# Side-chain changes in an antibody Fv modelled against phosphoribosyl-AMP cyclohydrolase

An arginine in a loop, with a serine on one side and two glutamates on the other, marks the site examined on phosphoribosyl-AMP cyclohydrolase from Clostridium botulinum, an enzyme of histidine biosynthesis. All structures and binding outcomes described here were computed, and none was measured.

Target sequence: MNLQEILKEIDFKKGEGLIPTIIQDFYSGEVLMLAYMNKESLEKTIETNTTWFWSRSREELWNKGATSGNLQYVKSIHIDCDGDTLLIKVEQVGPACHTGHRSCFYTTLI

Starting Fv: VH: EVTLKESGPALVKPTQTLTLTCTFSGFSLNDPNESVGWIRQPPGKALEWLANINFLSKERYNPSLKNRLTISKDTSKNQVVLTMTNMDPVDTATYYCARDTEIAYDVWGQGTMVTVSS VL: DIQMTQSPSSLSASVGDRVTITCLASEDIDDKLAWYQQKPGKAPKLLIYAASNLYSGVPSRFSGSGSGTDYTLTISSLQPEDFATYYCQQEYRRPLTFGGGTKVEIK

Binder residues are labelled HC (heavy chain) or LC (light chain), and residues with neither label belong to the target. Numbering runs sequentially along each chain and follows no antibody scheme. Each round altered the parent sequence, meaning the best design up to that point, and was compared with it.

Round 1. HC N33→Y + LC A50→T scored far below the parent sequence and was set aside. HC N33, in CDR-H1, had rested against target W62 and N63 and hydrogen-bonded to the N63 backbone, while LC A50, in CDR-L2, only grazed H98. The variant could not be placed reliably on the target, so its contacts were unknown. A tyrosine may be too long to replace a small amide so close to the target backbone, but the two changes were not separated.

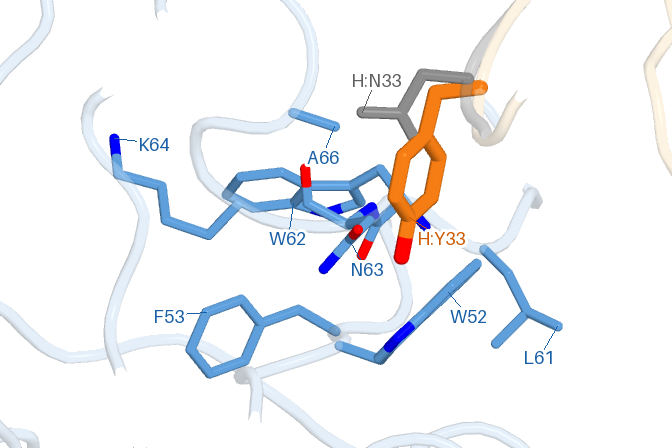
HC N33→Y overlaid on the parent pose near target W52, F53, L61, W62, N63, K64 and A66, with the old side chain gray, the new one orange and target residues blue. Dashes in these pictures mark polar contacts in a single prediction; the text goes by what most predictions agree on, which may be fewer bonds.

Round 2. HC N33→L + LC N53→S produced a large predicted loss and was dropped. Both asparagines had hydrogen-bonded to the target backbone, HC N33 at N63 and LC N53, in CDR-L2, at H98. No dependable model of the new complex emerged. Leucine is about the size of asparagine but has no side-chain hydrogen-bonding group, and serine has a shorter reach, so either change could have removed an anchor.

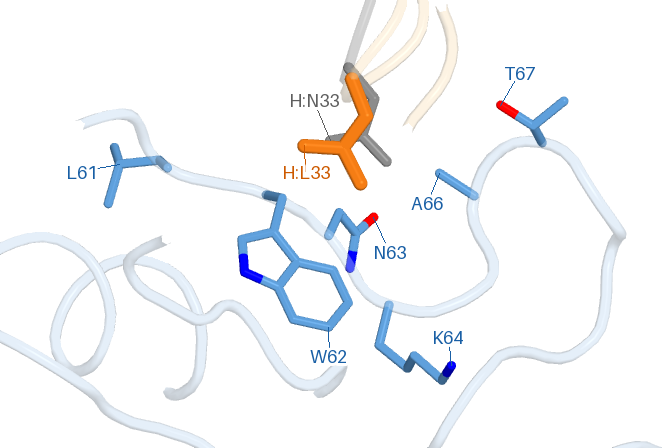
HC N33→L beside target L61, W62, N63, K64, A66 and T67.

Round 3. With HC T101→K + LC Y92→R, predicted affinity was much lower, and the parent sequence stood. HC T101, in CDR-H3, had sat against target T67. LC Y92, in CDR-L3, had leaned on S57 and bonded to it through its own backbone. The variant's binding geometry was uncertain. Two long, positively charged side chains plausibly suited these small, neutral partners poorly, especially with target R58 next to S57.

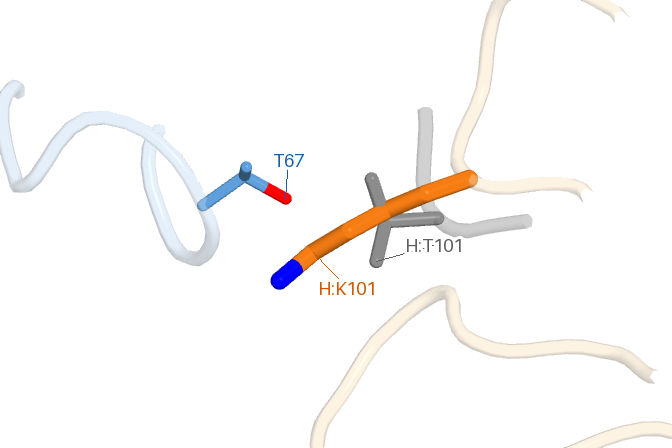
HC T101→K beside target T67.

Round 4. The single change HC P32→F underperformed heavily in silico and was discarded. The CDR-H1 proline had been in close contact with target N63, whereas the phenylalanine variant had no trustworthy bound arrangement. Proline is compact and restricts the backbone, so the loss may have reflected crowding by the larger ring, a less well-defined loop, or both.

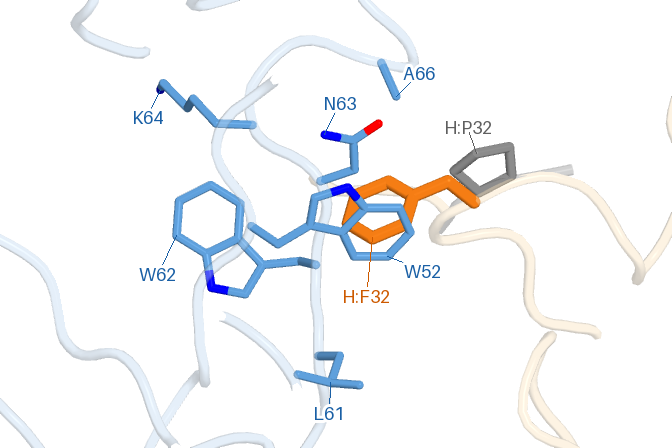
HC P32→F overlaid on the parent pose, with target W52, L61, W62, N63, K64 and A66.

Round 5. LC R94→W gave a large predicted gain and was carried into the parent sequence. The CDR-L3 arginine had bonded to the backbone of target R58 and formed a salt bridge with E60, but it also held a positive charge close to that of R58. Tryptophan kept the backbone bond and lay against R58. Elsewhere, HC R60 in CDR-H2 gained a hydrogen bond to the R58 backbone, and LC R93 came to rest on S57. Replacing charge repulsion with a broad aromatic surface, a common partner for arginine, apparently outweighed the lost salt bridge.

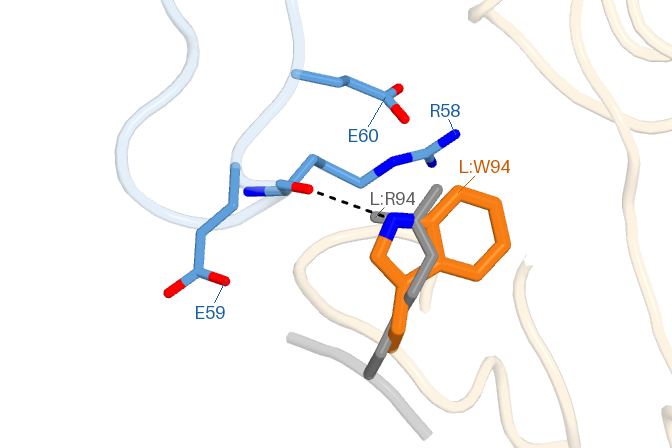
LC R94→W with target R58, E59 and E60.

Round 6. LC W94→Y was expected to make a weaker binder, so tryptophan stayed. Tyrosine still lay against target R58, but it hydrogen-bonded to the side chain in place of the backbone. A salt bridge between LC E91 and R58 also formed, without making up the difference. Being neutral and aromatic therefore seemed to be only part of the requirement, and the larger indole ring or its backbone bond probably mattered too.

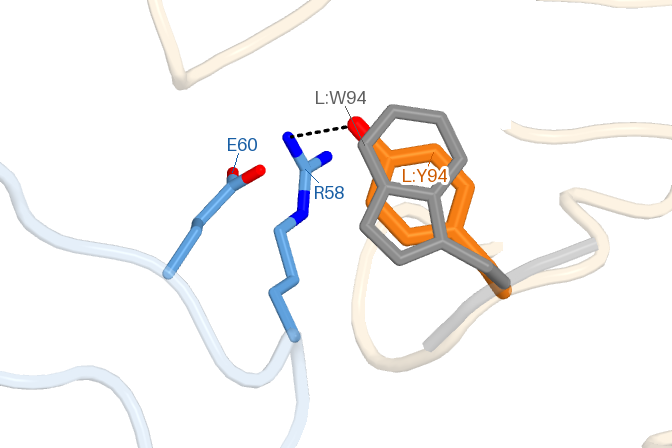
LC W94→Y with target R58 and E60.

Round 7. LC R93→H + LC W94→Y scored far below the parent sequence and was not kept. At LC 93, in CDR-L3, histidine exchanged packing against target S57 for a hydrogen bond to its backbone. The tyrosine contacted R58 and bonded to R58 and E60, but again lacked tryptophan's bond to the backbone. The loss exceeded that from tyrosine alone, suggesting an added cost of histidine in this setting, although the contacts did not show why.

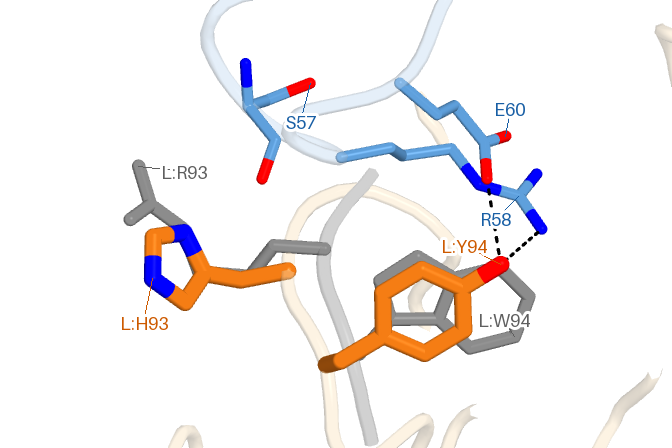
LC R93→H + LC W94→Y with target S57, R58 and E60.

Round 8. A large predicted loss followed HC R60→G + LC Y92→F, and neither change was retained. HC R60 had hydrogen-bonded to the backbone of target R58 and E59, and LC Y92 had engaged S57. The variant's position on the target was unresolved. Glycine removes the whole arginine side chain and adds flexibility, whereas phenylalanine removes only a hydroxyl. The former was chemically the more drastic change, but their shares of the loss were unknown.

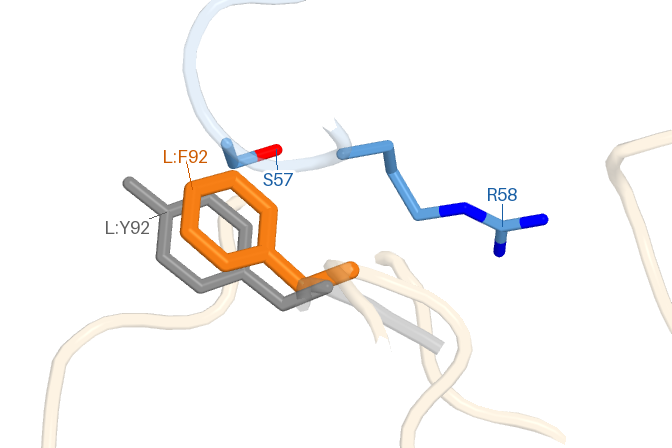
LC Y92→F overlaid on the parent pose, with target S57 and R58.

Round 9. HC L56→I + LC W94→L underperformed by a wide margin in silico, leaving the parent sequence in place. HC L56, in CDR-H2, had nestled against target K44 and L61, and LC W94 against R58. The new complex was too uncertain to interpret. Leucine offers neither the aromatic face nor the hydrogen-bond donor of tryptophan, and isoleucine branches closer to the backbone than leucine does, so both changes may have contributed.

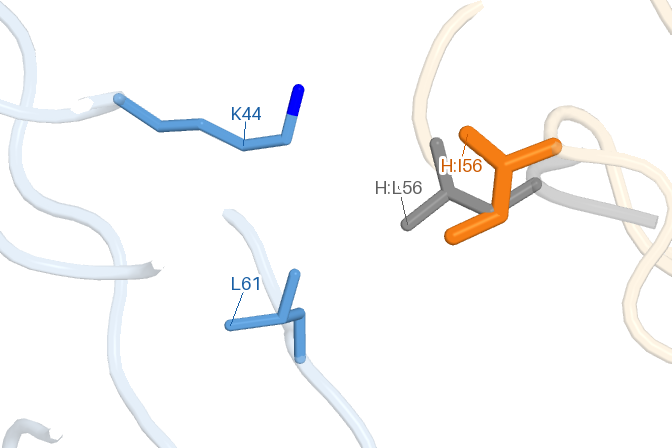
HC L56→I overlaid on the parent pose, with target K44 and L61.

Round 10. HC L56→Q + LC E91→Y outperformed the parent sequence in silico and replaced it. Glutamine gave up the packing against target K44, kept that against L61 and added a hydrogen bond to E40, a helix residue. A side chain with a nonpolar stem and a polar tip plausibly suited this mixed surface. At LC 91, in CDR-L3, tyrosine bonded to R58 through its own backbone, as glutamate had in the parent sequence. The gain could not be assigned to either change alone.

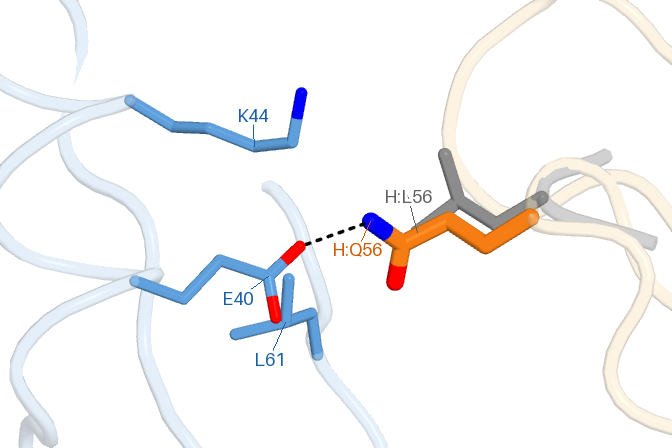
HC L56→Q with target E40, K44 and L61.

Round 11. Predicted affinity was far lower for HC P32→M + LC Y92→Q, which was set aside. In this parent sequence HC P32 touched both W52 and N63 of the target, and LC Y92 still packed and bonded at S57. No reliable placement was obtained for the variant. Each change replaced a ring with a flexible chain, which may have cost a preformed fit.

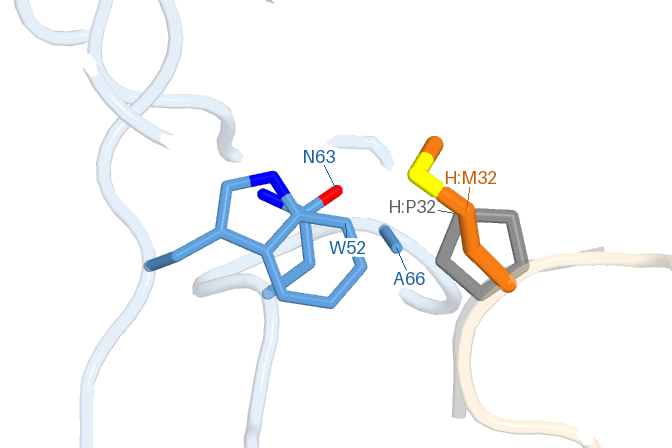
HC P32→M near target W52, N63 and A66.

Round 12. HC P32→I + LC Y92→N was expected to be a much weaker binder and was dropped. Isoleucine preserved the contacts with target W52 and N63. Asparagine kept the bond from its own backbone to S57 but traded tyrosine's packing for another hydrogen bond. HC R60 gained a salt bridge with E59, while HC N33 lost its packing against N63. Close fit may have been worth more than the added polar contacts, though these modest shifts did not fully explain so large a loss.

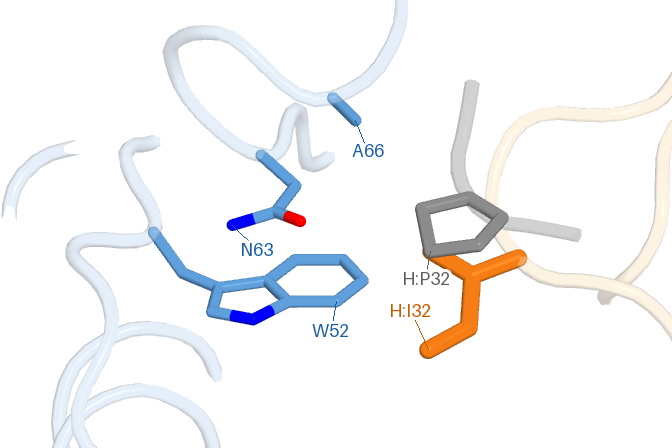
HC P32→I near target W52, N63 and A66.

Round 13. LC A50→V + LC N53→S scored about level with the parent sequence, which was kept. Both CDR-L2 residues had only brushed target H98 in that design. Valine made fuller contact, and serine remained marginal. This part of the interface appeared tolerant of small substitutions, which hinted, without isolating it, that HC N33 was the more sensitive position in rounds 1 and 2.

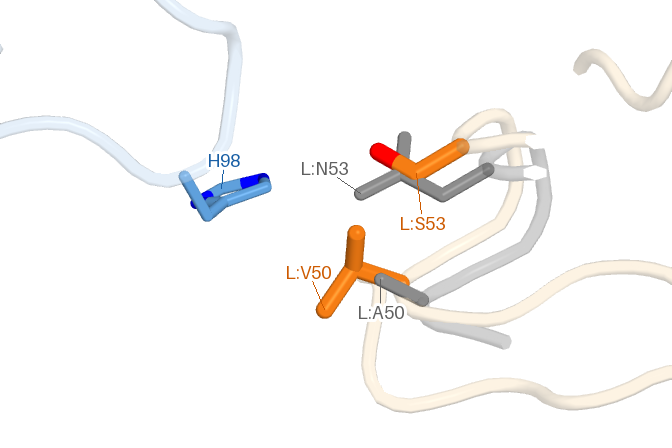
LC A50→V + LC N53→S with target H98.

Round 14. HC E34→M + LC Y55→H left predicted affinity essentially unchanged and was not adopted. Neither position, in CDR-H1 and CDR-L2 respectively, made a persistent contact with the target before or after. That probably explained why sizeable changes in chemistry had so little effect, even within the CDRs.

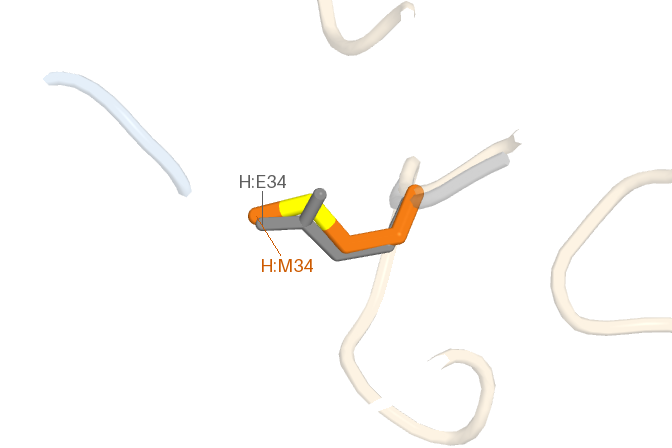
HC E34→M, with no target residue near enough to be drawn.

Round 15. Predicted affinity was higher with HC D100→E + HC E102→Q, and both CDR-H3 changes entered the parent sequence. The longer acid at HC 100 maintained the salt bridge with target R58. At HC 102, glutamate had rested on T67, whereas glutamine hydrogen-bonded to E60 and to the L61 backbone. An amide can donate hydrogen bonds that a carboxylate cannot, and it is not repelled by E60. This offered a plausible reason for the gain, but neither change was tested alone.

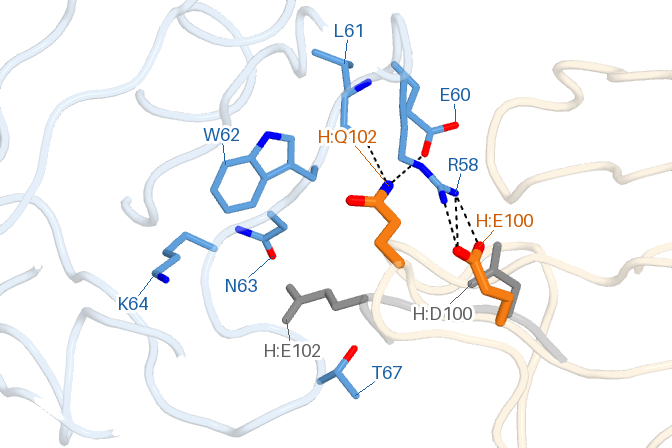
HC D100→E + HC E102→Q with target R58, E60, L61, W62, N63, K64 and T67.

Round 16. HC P32→G + LC R93→H scored below the parent sequence and was not carried forward. Glycine lost proline's packing against target W52 and N63, retaining only a glancing contact with W52. Histidine lay against S57 as arginine had, and HC F55, in CDR-H2, gained contact with L61. The missing proline ring was the most visible deficit, although round 7 suggested that histidine could carry its own cost.

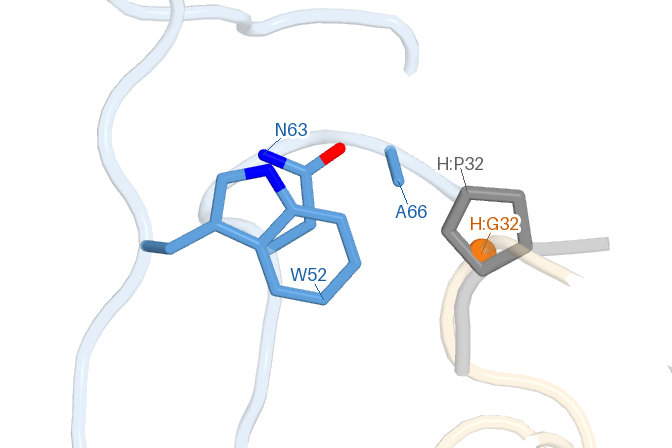
HC P32→G near target W52, N63 and A66.

The best design overall came from round 15. It combined HC L56→Q + HC D100→E + HC E102→Q + LC E91→Y + LC R94→W, had a far higher predicted affinity than the starting Fv, and formed a confidently modelled interface.

Final Fv: VH: EVTLKESGPALVKPTQTLTLTCTFSGFSLNDPNESVGWIRQPPGKALEWLANINFQSKERYNPSLKNRLTISKDTSKNQVVLTMTNMDPVDTATYYCARETQIAYDVWGQGTMVTVSS VL: DIQMTQSPSSLSASVGDRVTITCLASEDIDDKLAWYQQKPGKAPKLLIYAASNLYSGVPSRFSGSGSGTDYTLTISSLQPEDFATYYCQQYYRWPLTFGGGTKVEIK

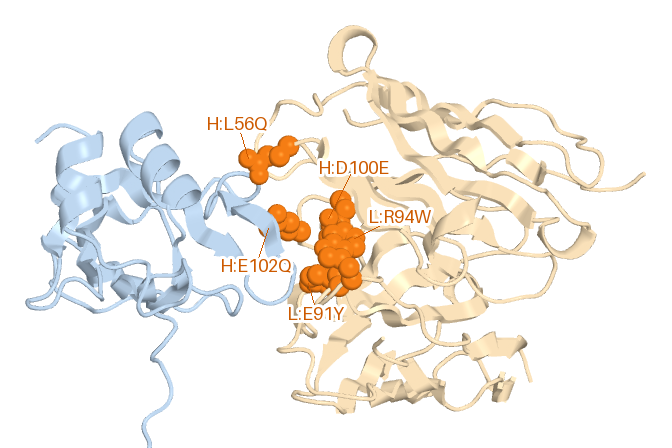
The whole final complex, with the target pale blue, the binder pale orange and side chains that differ from the start shown as orange spheres.

The predictions favored a binder built around target R58 and the backbone of its neighbors. The clearest preference was for tryptophan at LC 94, which covered R58 and bonded to its backbone. Around it, the best design placed an acid at HC 100 for the salt bridge, arginine at HC 60 for the R58 and E59 backbone, and LC Y92 and LC R93 against S57, while LC Y91 bonded to R58 through its own backbone. Glutamines at HC 56 and HC 102, each introduced as part of a pair, supplied neutral hydrogen-bond partners for E40 and E60. Compact HC P32 and HC N33 fitted against N63, HC F55 against W52, and HC T101 against T67.

The predictions disfavored arginine or a smaller ring at LC 94, and phenylalanine at HC 32. Every other variant that replaced HC P32, HC N33, HC R60, HC T101, LC Y92 or LC R93 also showed a predicted loss, though that evidence came from paired changes. Small changes near H98 and changes at positions without steady contact offered no predicted benefit. Overall, the models favored close packing, hydrogen bonds to the target backbone and neutral side chains where like charges would otherwise meet.